Scientist: The target is a lipoyl-binding domain-containing protein from Planctomycetota, possibly just one domain of it.

Target sequence: MAKFHLVFVSREMAGPHENPKSEIPLPKSSVAIVIPDVGAGGAVLRVSAWYVEPGDSVDAGEPVLEVMIPGVTCDVPAPIAGTITRLDRPLDAVVAPGDVVAWIVPK

Starting minibinder: PRATFVARFENEAIANSRPRFRGLLQLIRRVLGERFGDVEVRPQLARLPSGERAVDFEVELREEDVPGAKAVLRQIKDDLAAQ

Predicted structure:
């Protein structure tokens, strides 16, 4: 509460909105987080939010990202409980059902 | 013509709580969308130099609406801070 500031920054000063690419091999127990079939027809899906960073723990079914078409959003849930190890797509990336967007290691 | 700016909410309690983070995103989208219509809002977790988390909201809308959108975001921050 006492520490609640709002600052407007330039897009350049905010840094890239892309998540870091991983060049480190995944643990062998890694499970993919994939874009589900959202029933969007031919519409282009984009990543509109990331709710997690690498290292975060999540519960099964907990939303980890959002994808969007104009006027419609859809949460993508964690398939299992675990620790997020890698994010593979930045904000605003074009995605399609079945695309791998992140990786999670079971608790 | 469209313009983009980033609103950084420096509040660790929000940044460290996914329900609060998602709730703030939904509030911002609702208020800006109702007022200005053609608005896109894309959140991202950020780190301050101190290592503390913050939430950045990248806002894209008509250039002429930027001052009004910033005023709305300041009001949202002030309302939340008062609670």
């Amino acid at each position: 509460m006492a520490k609640f500031h709002l600052v407007f920054v330039s897009r350049e000063m905010a840094g890239p909105h892309e998540n870091p690419k991983s060049e480190i091999p995944l643990p062998k127990s890694s499970v993919a987080i994939v874009i589900p079939d959202v029933g969007a027809g031919g519409a282009v899906l984009r990543v509109s939010a990331w709710y997690v960073e690498p290292g975060d723990s999540v519960d099964a079914g907990e939303p980890v990202l959002e994808v969007m078409i104009p006027g419609v959003t859809c949460d993508v849930p964690a398939p299992i409980a675990g620790t997020i190890t890698r994010l593979d797509r930045p904000l605003d990336a074009v995605v399609a059902p079945g695309d791998v967007v992140a990786w999670i290691v079971p608790k | 013509p469209r313009a983009t700016f980033v609103a950084r909410f420096e509040n660790e309690a929000i940044a460290n709580s996914r329900p609060r983070f998602r709730g703030l995103l939904q509030l911002i989208r609702r208020v800006l969308g109702e007022r200005f219509g053609d608005v896109e809002v894309r959140p991202q977790l950020a780190r301050l130099p101190s290592g503390e988390r913050a939430v950045d909201f990248e806002v894209e809308l008509r250039e002429e609406d930027v001052p009004g959108a910033k005023a709305v975001l300041r009001q949202i921050k002030d309302d939340l801070a008062a609670q």

Colleague: Every structure and outcome here is a computer prediction, with nothing measured in a lab.

Scientist: The first trial is A3S+E10D, both in the binder's first strand. A3 makes no lasting contact, while E10 lies against target H5 and shares a backbone hydrogen bond with it. What happens?

Colleague: The score is essentially unchanged, so the starting sequence remains the best design so far. S3 stays clear of the target, and D10 keeps both interactions with H5. A backbone hydrogen bond can plausibly survive a shorter side chain.

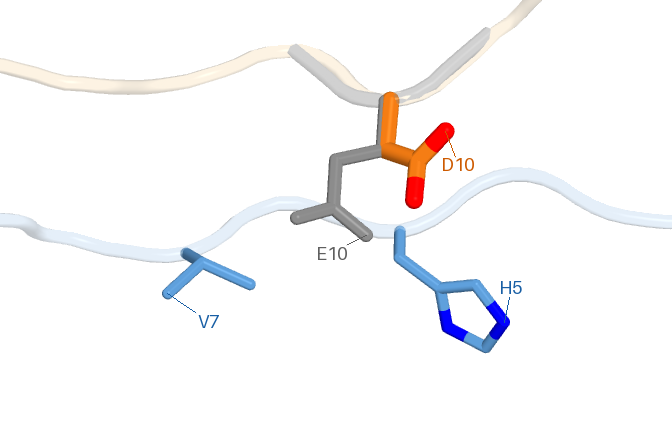
E10D beside target H5 and V7, with the old side chain gray, the new one orange and target residues blue. Only one of the repeated predictions is pictured each time, with dashes for its possible hydrogen bonds; the text follows the consensus of the predictions, so the two can differ.

Scientist: How about R29H+R53I? R29, in the binder's second helix, forms a salt bridge with target E66. R53, in its third strand, bridges to target E53 and D56.

Colleague: That pair underperforms badly in silico and has no reliable docked structure. Isoleucine is uncharged and histidine mostly so, which suggests lost charge pairing, though either site could be responsible.

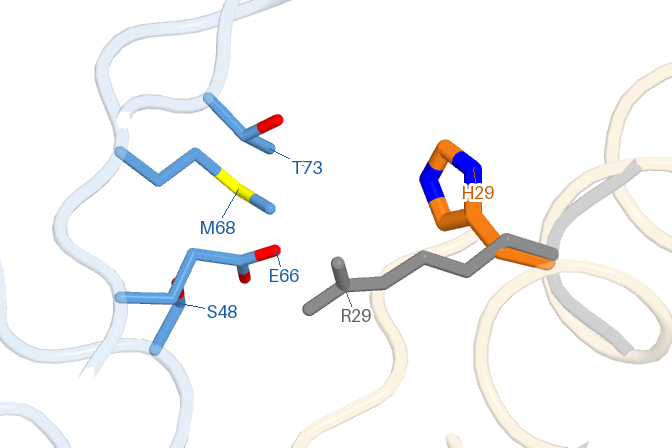
R29H, laid onto the earlier design's pose, near target S48, E66, M68 and T73.

Scientist: R42M+R53Y also changes binder R53, along with R42, a second-strand residue resting against target D92.

Colleague: It is far inferior by the score, and its position on the target is uncertain. Both substitutions remove a positive charge next to acidic target residues, a possible cause that I can't assign to either alone.

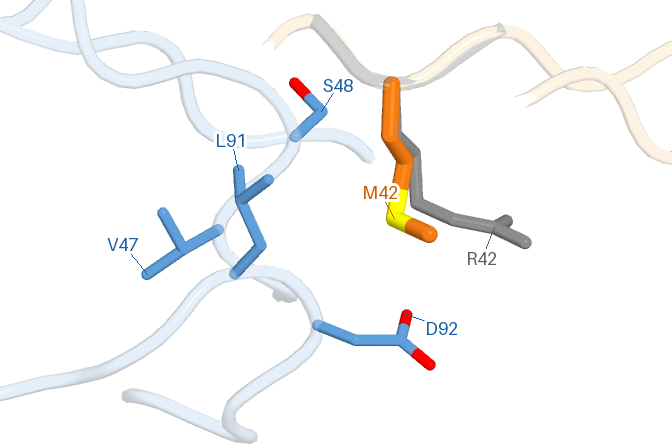
R42M, laid onto the earlier design's pose, with target V47, S48, L91 and D92.

Scientist: Next is R18L+R29K. Besides the binder's R29 bridge, this involves R18 in the same helix. R18 touches target Y51, V52 and E62, forms salt bridges with D56 and E62, and hydrogen-bonds to the S57 backbone.

Colleague: Binding is predicted to weaken sharply, with no trustworthy arrangement of the chains. Leucine can supply none of R18's polar interactions, making it a natural suspect. Lysine keeps the charge at 29, but its shorter reach might matter too.

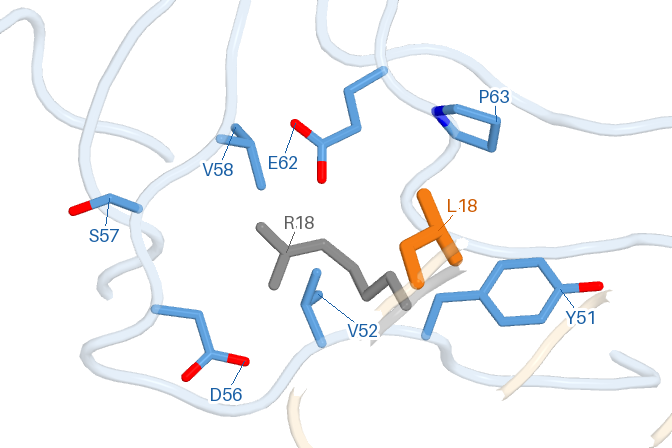
R18L among target Y51, V52, D56, S57, E62 and P63.

Scientist: What about R42E+L73F? Binder R42 neighbors target D92, and L73, in the binder's third helix, sits against target F8.

Colleague: Expect it to hurt a great deal: the prediction doesn't settle on a complex. Glutamate could be repelled by D92, and phenylalanine could crowd F8. This trial can't separate those explanations.

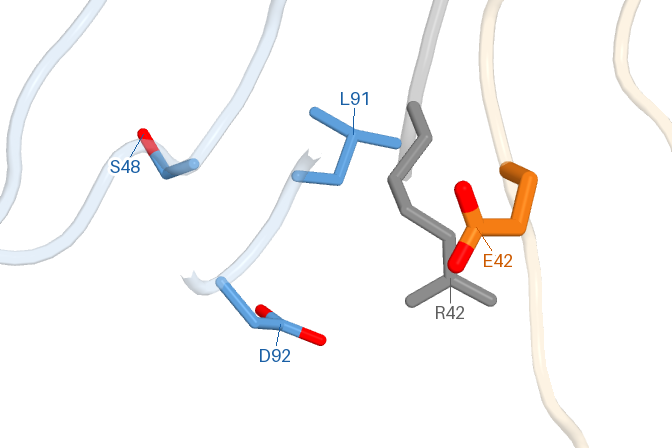
R42E near target S48, L91 and D92.

Scientist: Then R29Y+D56F. R29 has its bridge to target E66, and the binder's own D56, in the third strand, only grazes target A14.

Colleague: This variant falls far behind in silico, with no dependable placement. Tyrosine can't form the salt bridge, and either new ring may be hard to accommodate.

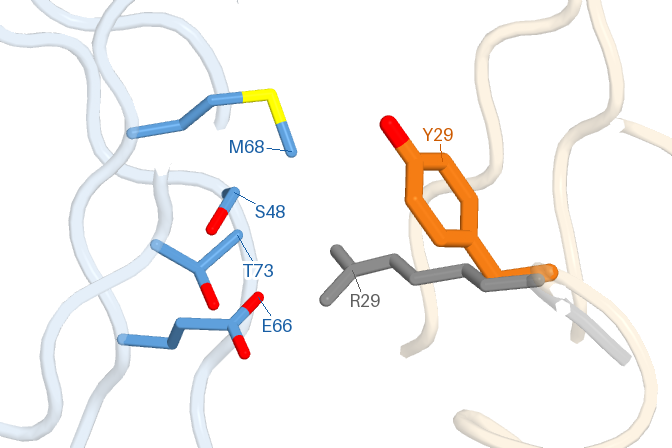
R29Y with target S48, E66, M68 and T73.

Scientist: E52I+R53M changes neighbors in the binder's third strand. E52 has no consistent target contact, while R53 pairs with target E53 and D56.

Colleague: By the score it is much inferior, and the docking is unresolved. Methionine is long and flexible like arginine but uncharged. Since E52 contributes no regular contact, I suspect the loss of R53's charge.

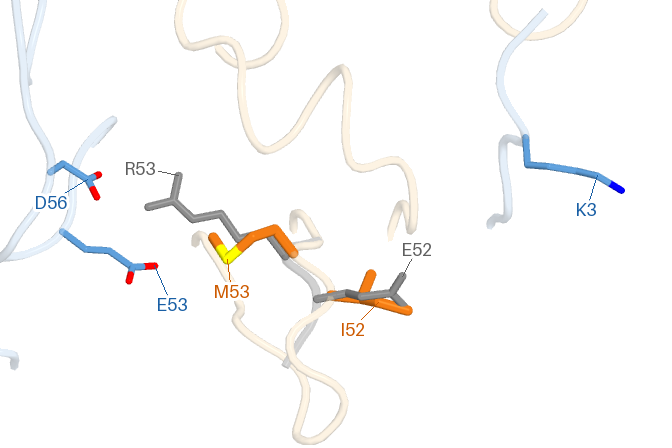
R53M and E52I, shown with target K3, E53 and D56.

Scientist: And R53H+R74W? That takes the same bridging arginine together with R74, which leans on target F8 from the binder's third helix.

Colleague: It is expected to hurt severely, again without a credible complex. Tryptophan may be too bulky beside F8. However, isoleucine, tyrosine, methionine and histidine at 53 all accompany large drops, suggesting that the acidic patch favors arginine, although each comes with a second substitution.

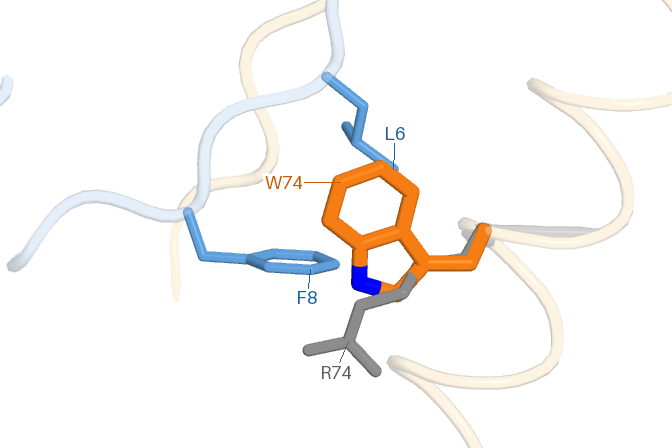
R74W, laid onto the earlier design's pose, beside target L6 and F8.

Scientist: Now F9Q+R42P. F9, in the binder's first strand, nestles against target F4 and L6, and R42 contacts target D92.

Colleague: It plainly underperforms in silico. Q9 still touches F4 and L6, while P42 only brushes target S48 and L91. Binder N11 gains a hydrogen bond to the target K3 backbone, and binder D56 and E58 gain them to target H17, but binder A81 loses target F4. Polar glutamine probably suits that greasy patch poorly, and proline may distort the second strand.

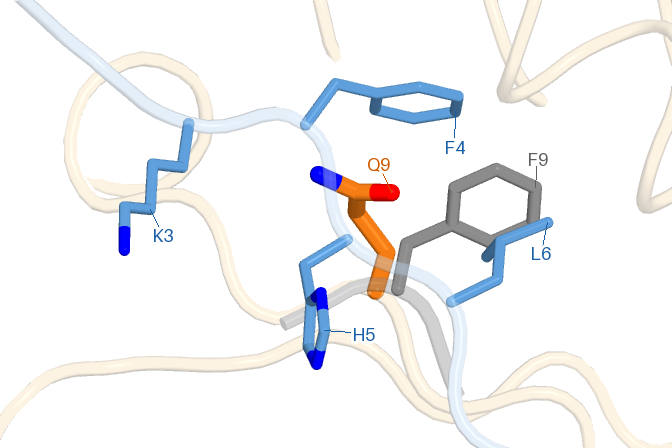
F9Q with target K3, F4, H5 and L6.

Scientist: R62P+G68A involves the binder's third strand and third helix. Neither original residue regularly touches the target.

Colleague: The score stays about level, so neither substitution is kept. The new residues also stay off the target, which fits the lack of effect.

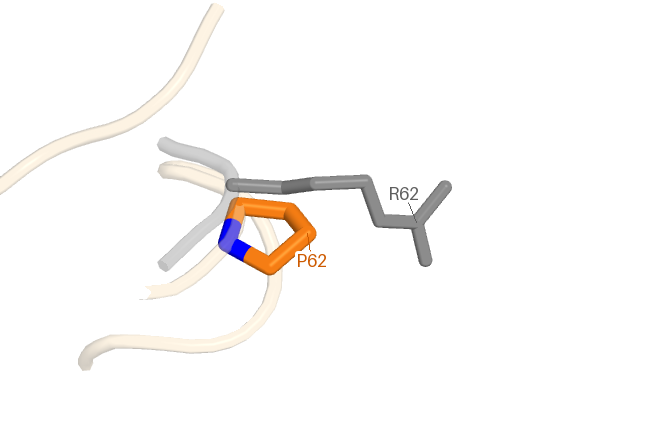
R62P, with no target residue close enough to be drawn.

Scientist: What does R29E+L73Q do? Binder R29 pairs with target E66, and binder L73 contacts target F8.

Colleague: The prediction is much weaker binding, with no well-defined complex. Glutamate would put like charges together at E66, while glutamine gives F8 a polar neighbor in place of a hydrophobic one. Either could account for it.

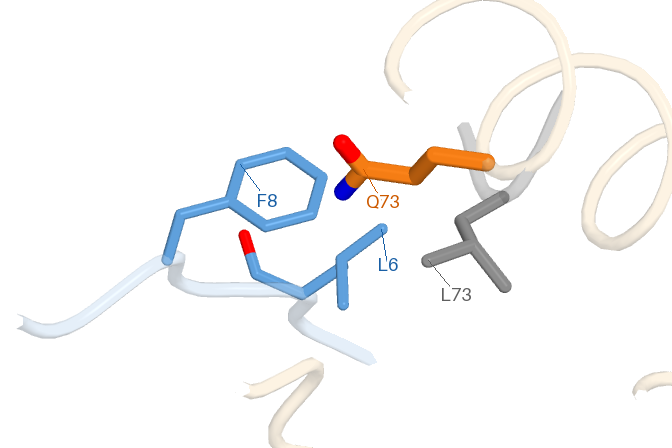
L73Q, laid onto the earlier design's pose, next to target L6 and F8.

Scientist: Consider E10R+R22E. Binder E10 has its backbone bond to target H5. R22, in the binder's second helix, touches target Y51 and P63 and forms a salt bridge with D75.

Colleague: The pair underperforms by a wide margin in silico and can't be placed reliably. Glutamate at 22 would face acidic D75, so repulsion is plausible. Arginine at 10 could still make the backbone bond, but its reversed charge might contribute.

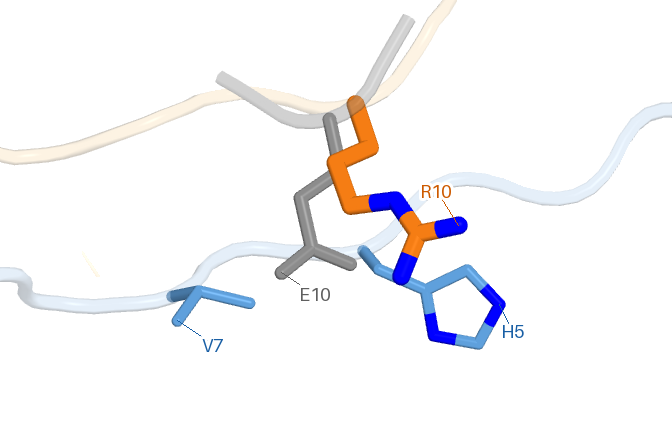
E10R alongside target H5 and V7.

Scientist: Next, P1S+G23A. P1 begins the binder chain and G23 lies in its second helix, neither in lasting contact with the target.

Colleague: This one is superior by the score and becomes the best design so far. Neither new residue engages the target, so contacts don't explain the gain. Alanine favors helices more than glycine does and may steady the one carrying R18, R22 and R29, but S1 could also play a part.

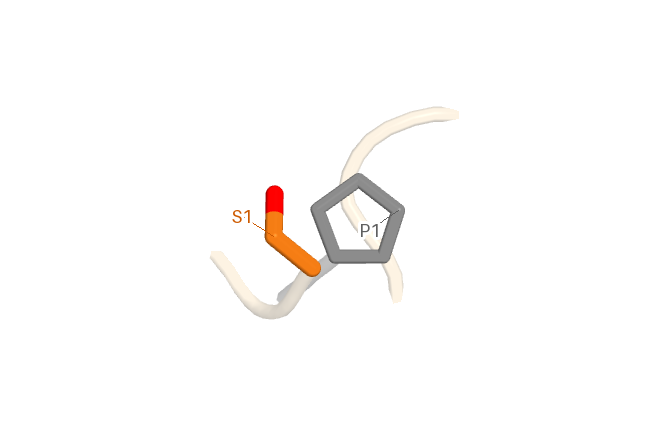
P1S, with no target residue near enough to appear.

Scientist: On that background comes R22H+E40I. Binder R22 contacts target Y51, P63 and D75, and E40, in the binder's second strand, forms a salt bridge with target R46.

Colleague: It outperforms the best design so far in silico, and both substitutions carry forward. H22 keeps only Y51, I40 has no regular target contact, and binder R29 gains a hydrogen bond to the target S48 backbone. Two salt bridges disappear, so the one to D75 looks dispensable here. Isoleucine's preference for strands may help, but the contacts offer no clear explanation.

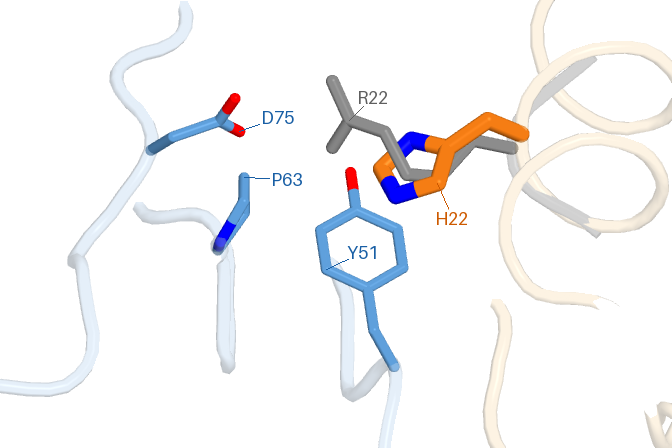
R22H with target Y51, P63 and D75.

Scientist: What of L25W+D56A? L25, in the binder's second helix, rests on target Y51, and binder D56 just skims target A14.

Colleague: It is predicted to weaken binding greatly, leaving the docking uncertain. Tryptophan may not fit against Y51. Still, both trials that replace binder D56 fare poorly, so that residue may matter more than its faint contact suggests.

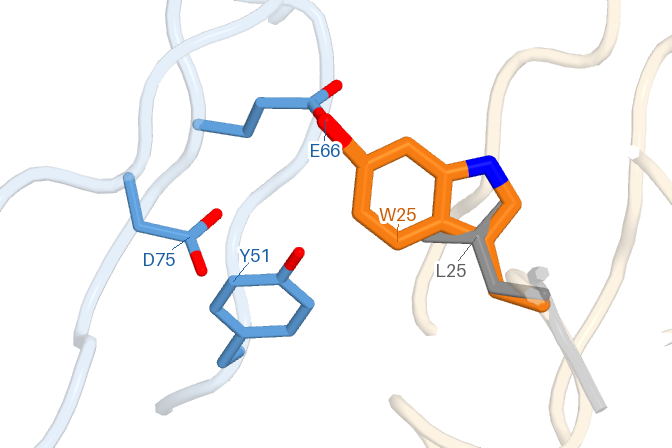
L25W near target Y51, E66 and D75.

Scientist: Then N11Q+R42N. N11, in a binder loop, touches target F4. In the best design so far, R42 lies against target S48, L91 and D92, with a salt bridge to D92.

Colleague: It makes no real difference in silico and isn't adopted. Q11 retains F4, and N42 retains S48 and L91 while losing D92. That bridge therefore seems optional, and the earlier drops involving position 42 may reflect those particular replacements or their partner substitutions.

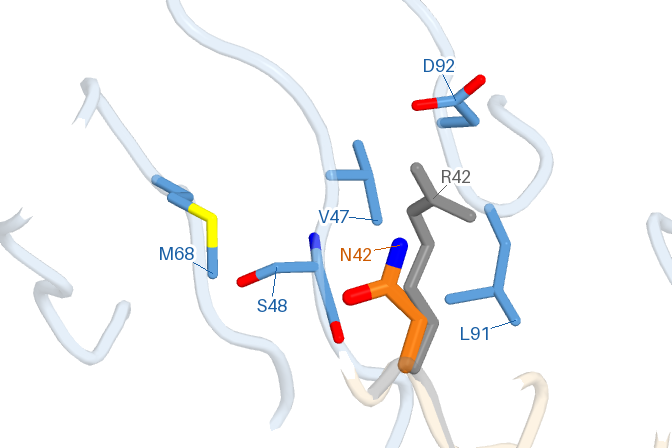
R42N among target V47, S48, M68, L91 and D92.

Scientist: How does R29Y+Q44N fare? Binder R29 now reaches both target E66 and the S48 backbone. Q44, in the binder's second strand, contacts target L91.

Colleague: It is markedly inferior by the score, with no convincing bound structure. Asparagine may be too short to reach L91, but R29 is the recurring suspect. Histidine, lysine, glutamate and tyrosine there all coincide with large losses, though none is tried alone.

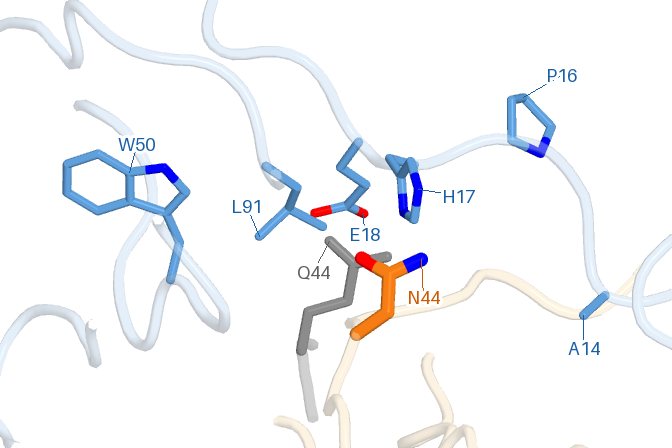
Q44N with target A14, P16, H17, E18, W50 and L91.

Scientist: H22R+P43A puts arginine back where binder H22 touches target Y51. P43, in the binder's second strand, sits against target A49 and shares a backbone hydrogen bond with W50.

Colleague: Binding is predicted to strengthen, and this becomes the best design so far. R22 regains target P63 and the D75 bridge alongside Y51. A43 loses the A49 contact but makes backbone hydrogen bonds with both S48 and W50. Meanwhile, binder L25 loses Y51 and binder R29 loses its S48 bond. Alanine has the backbone NH that proline lacks, which probably improves strand pairing, though the restored arginine may share the credit.

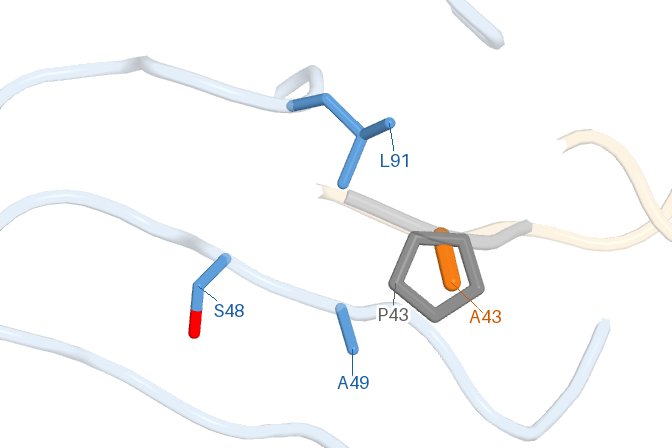
P43A beside target S48, A49 and L91.

Scientist: Which design is best overall?

Colleague: That one, which differs from the start by P1S+G23A+E40I+P43A. It far outperforms the start in silico, and its interface is predicted with confidence.

Final sequence: SRATFVARFENEAIANSRPRFRALLQLIRRVLGERFGDVIVRAQLARLPSGERAVDFEVELREEDVPGAKAVLRQIKDDLAAQ

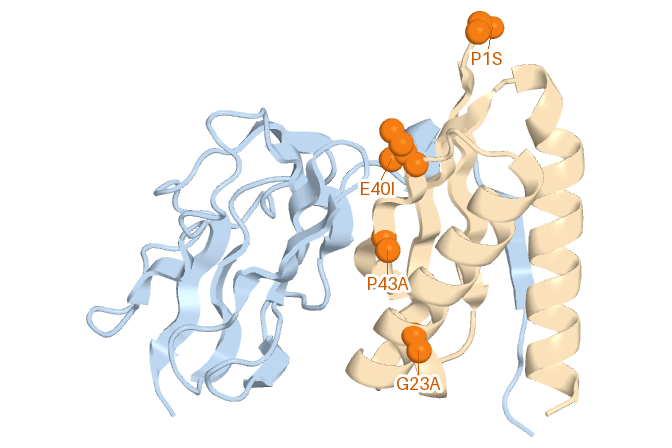
The whole final complex, with the target pale blue, the binder pale orange and side chains that differ from the start as orange spheres.

Scientist: So what does this target want from a binder?

Colleague: The predictions favor backbone pairing in two places. Binder V6, R8 and E10 pair with target V9, V7 and H5, and binder A43 pairs with target S48 and W50, where a residue with a free backbone NH seems useful.

They also favor nonpolar surfaces against the target's exposed hydrophobic residues. Binder F9, I14, L80 and A81 cover target F4, binder F5, A7 and L73 meet target F8, and binder F21 meets target Y51.

For the acidic face, they favor arginine: binder R18 against target D56 and E62, R29 against E66, and R53 against E53 and D56. Binder R47 and E58 add bridges to target E53 and R11. Positions 22 and 42 look more forgiving, accepting histidine and asparagine respectively, and 10 and 11 accept conservative swaps.

The predictions argue against replacing binder R18, R29 or R53, putting acids at 22 or 42, polar residues at 9 or 73, proline at 42, or larger aromatic rings at 25, 56, 73 or 74. Because every trial pairs two substitutions, each of these single-position preferences remains an inference.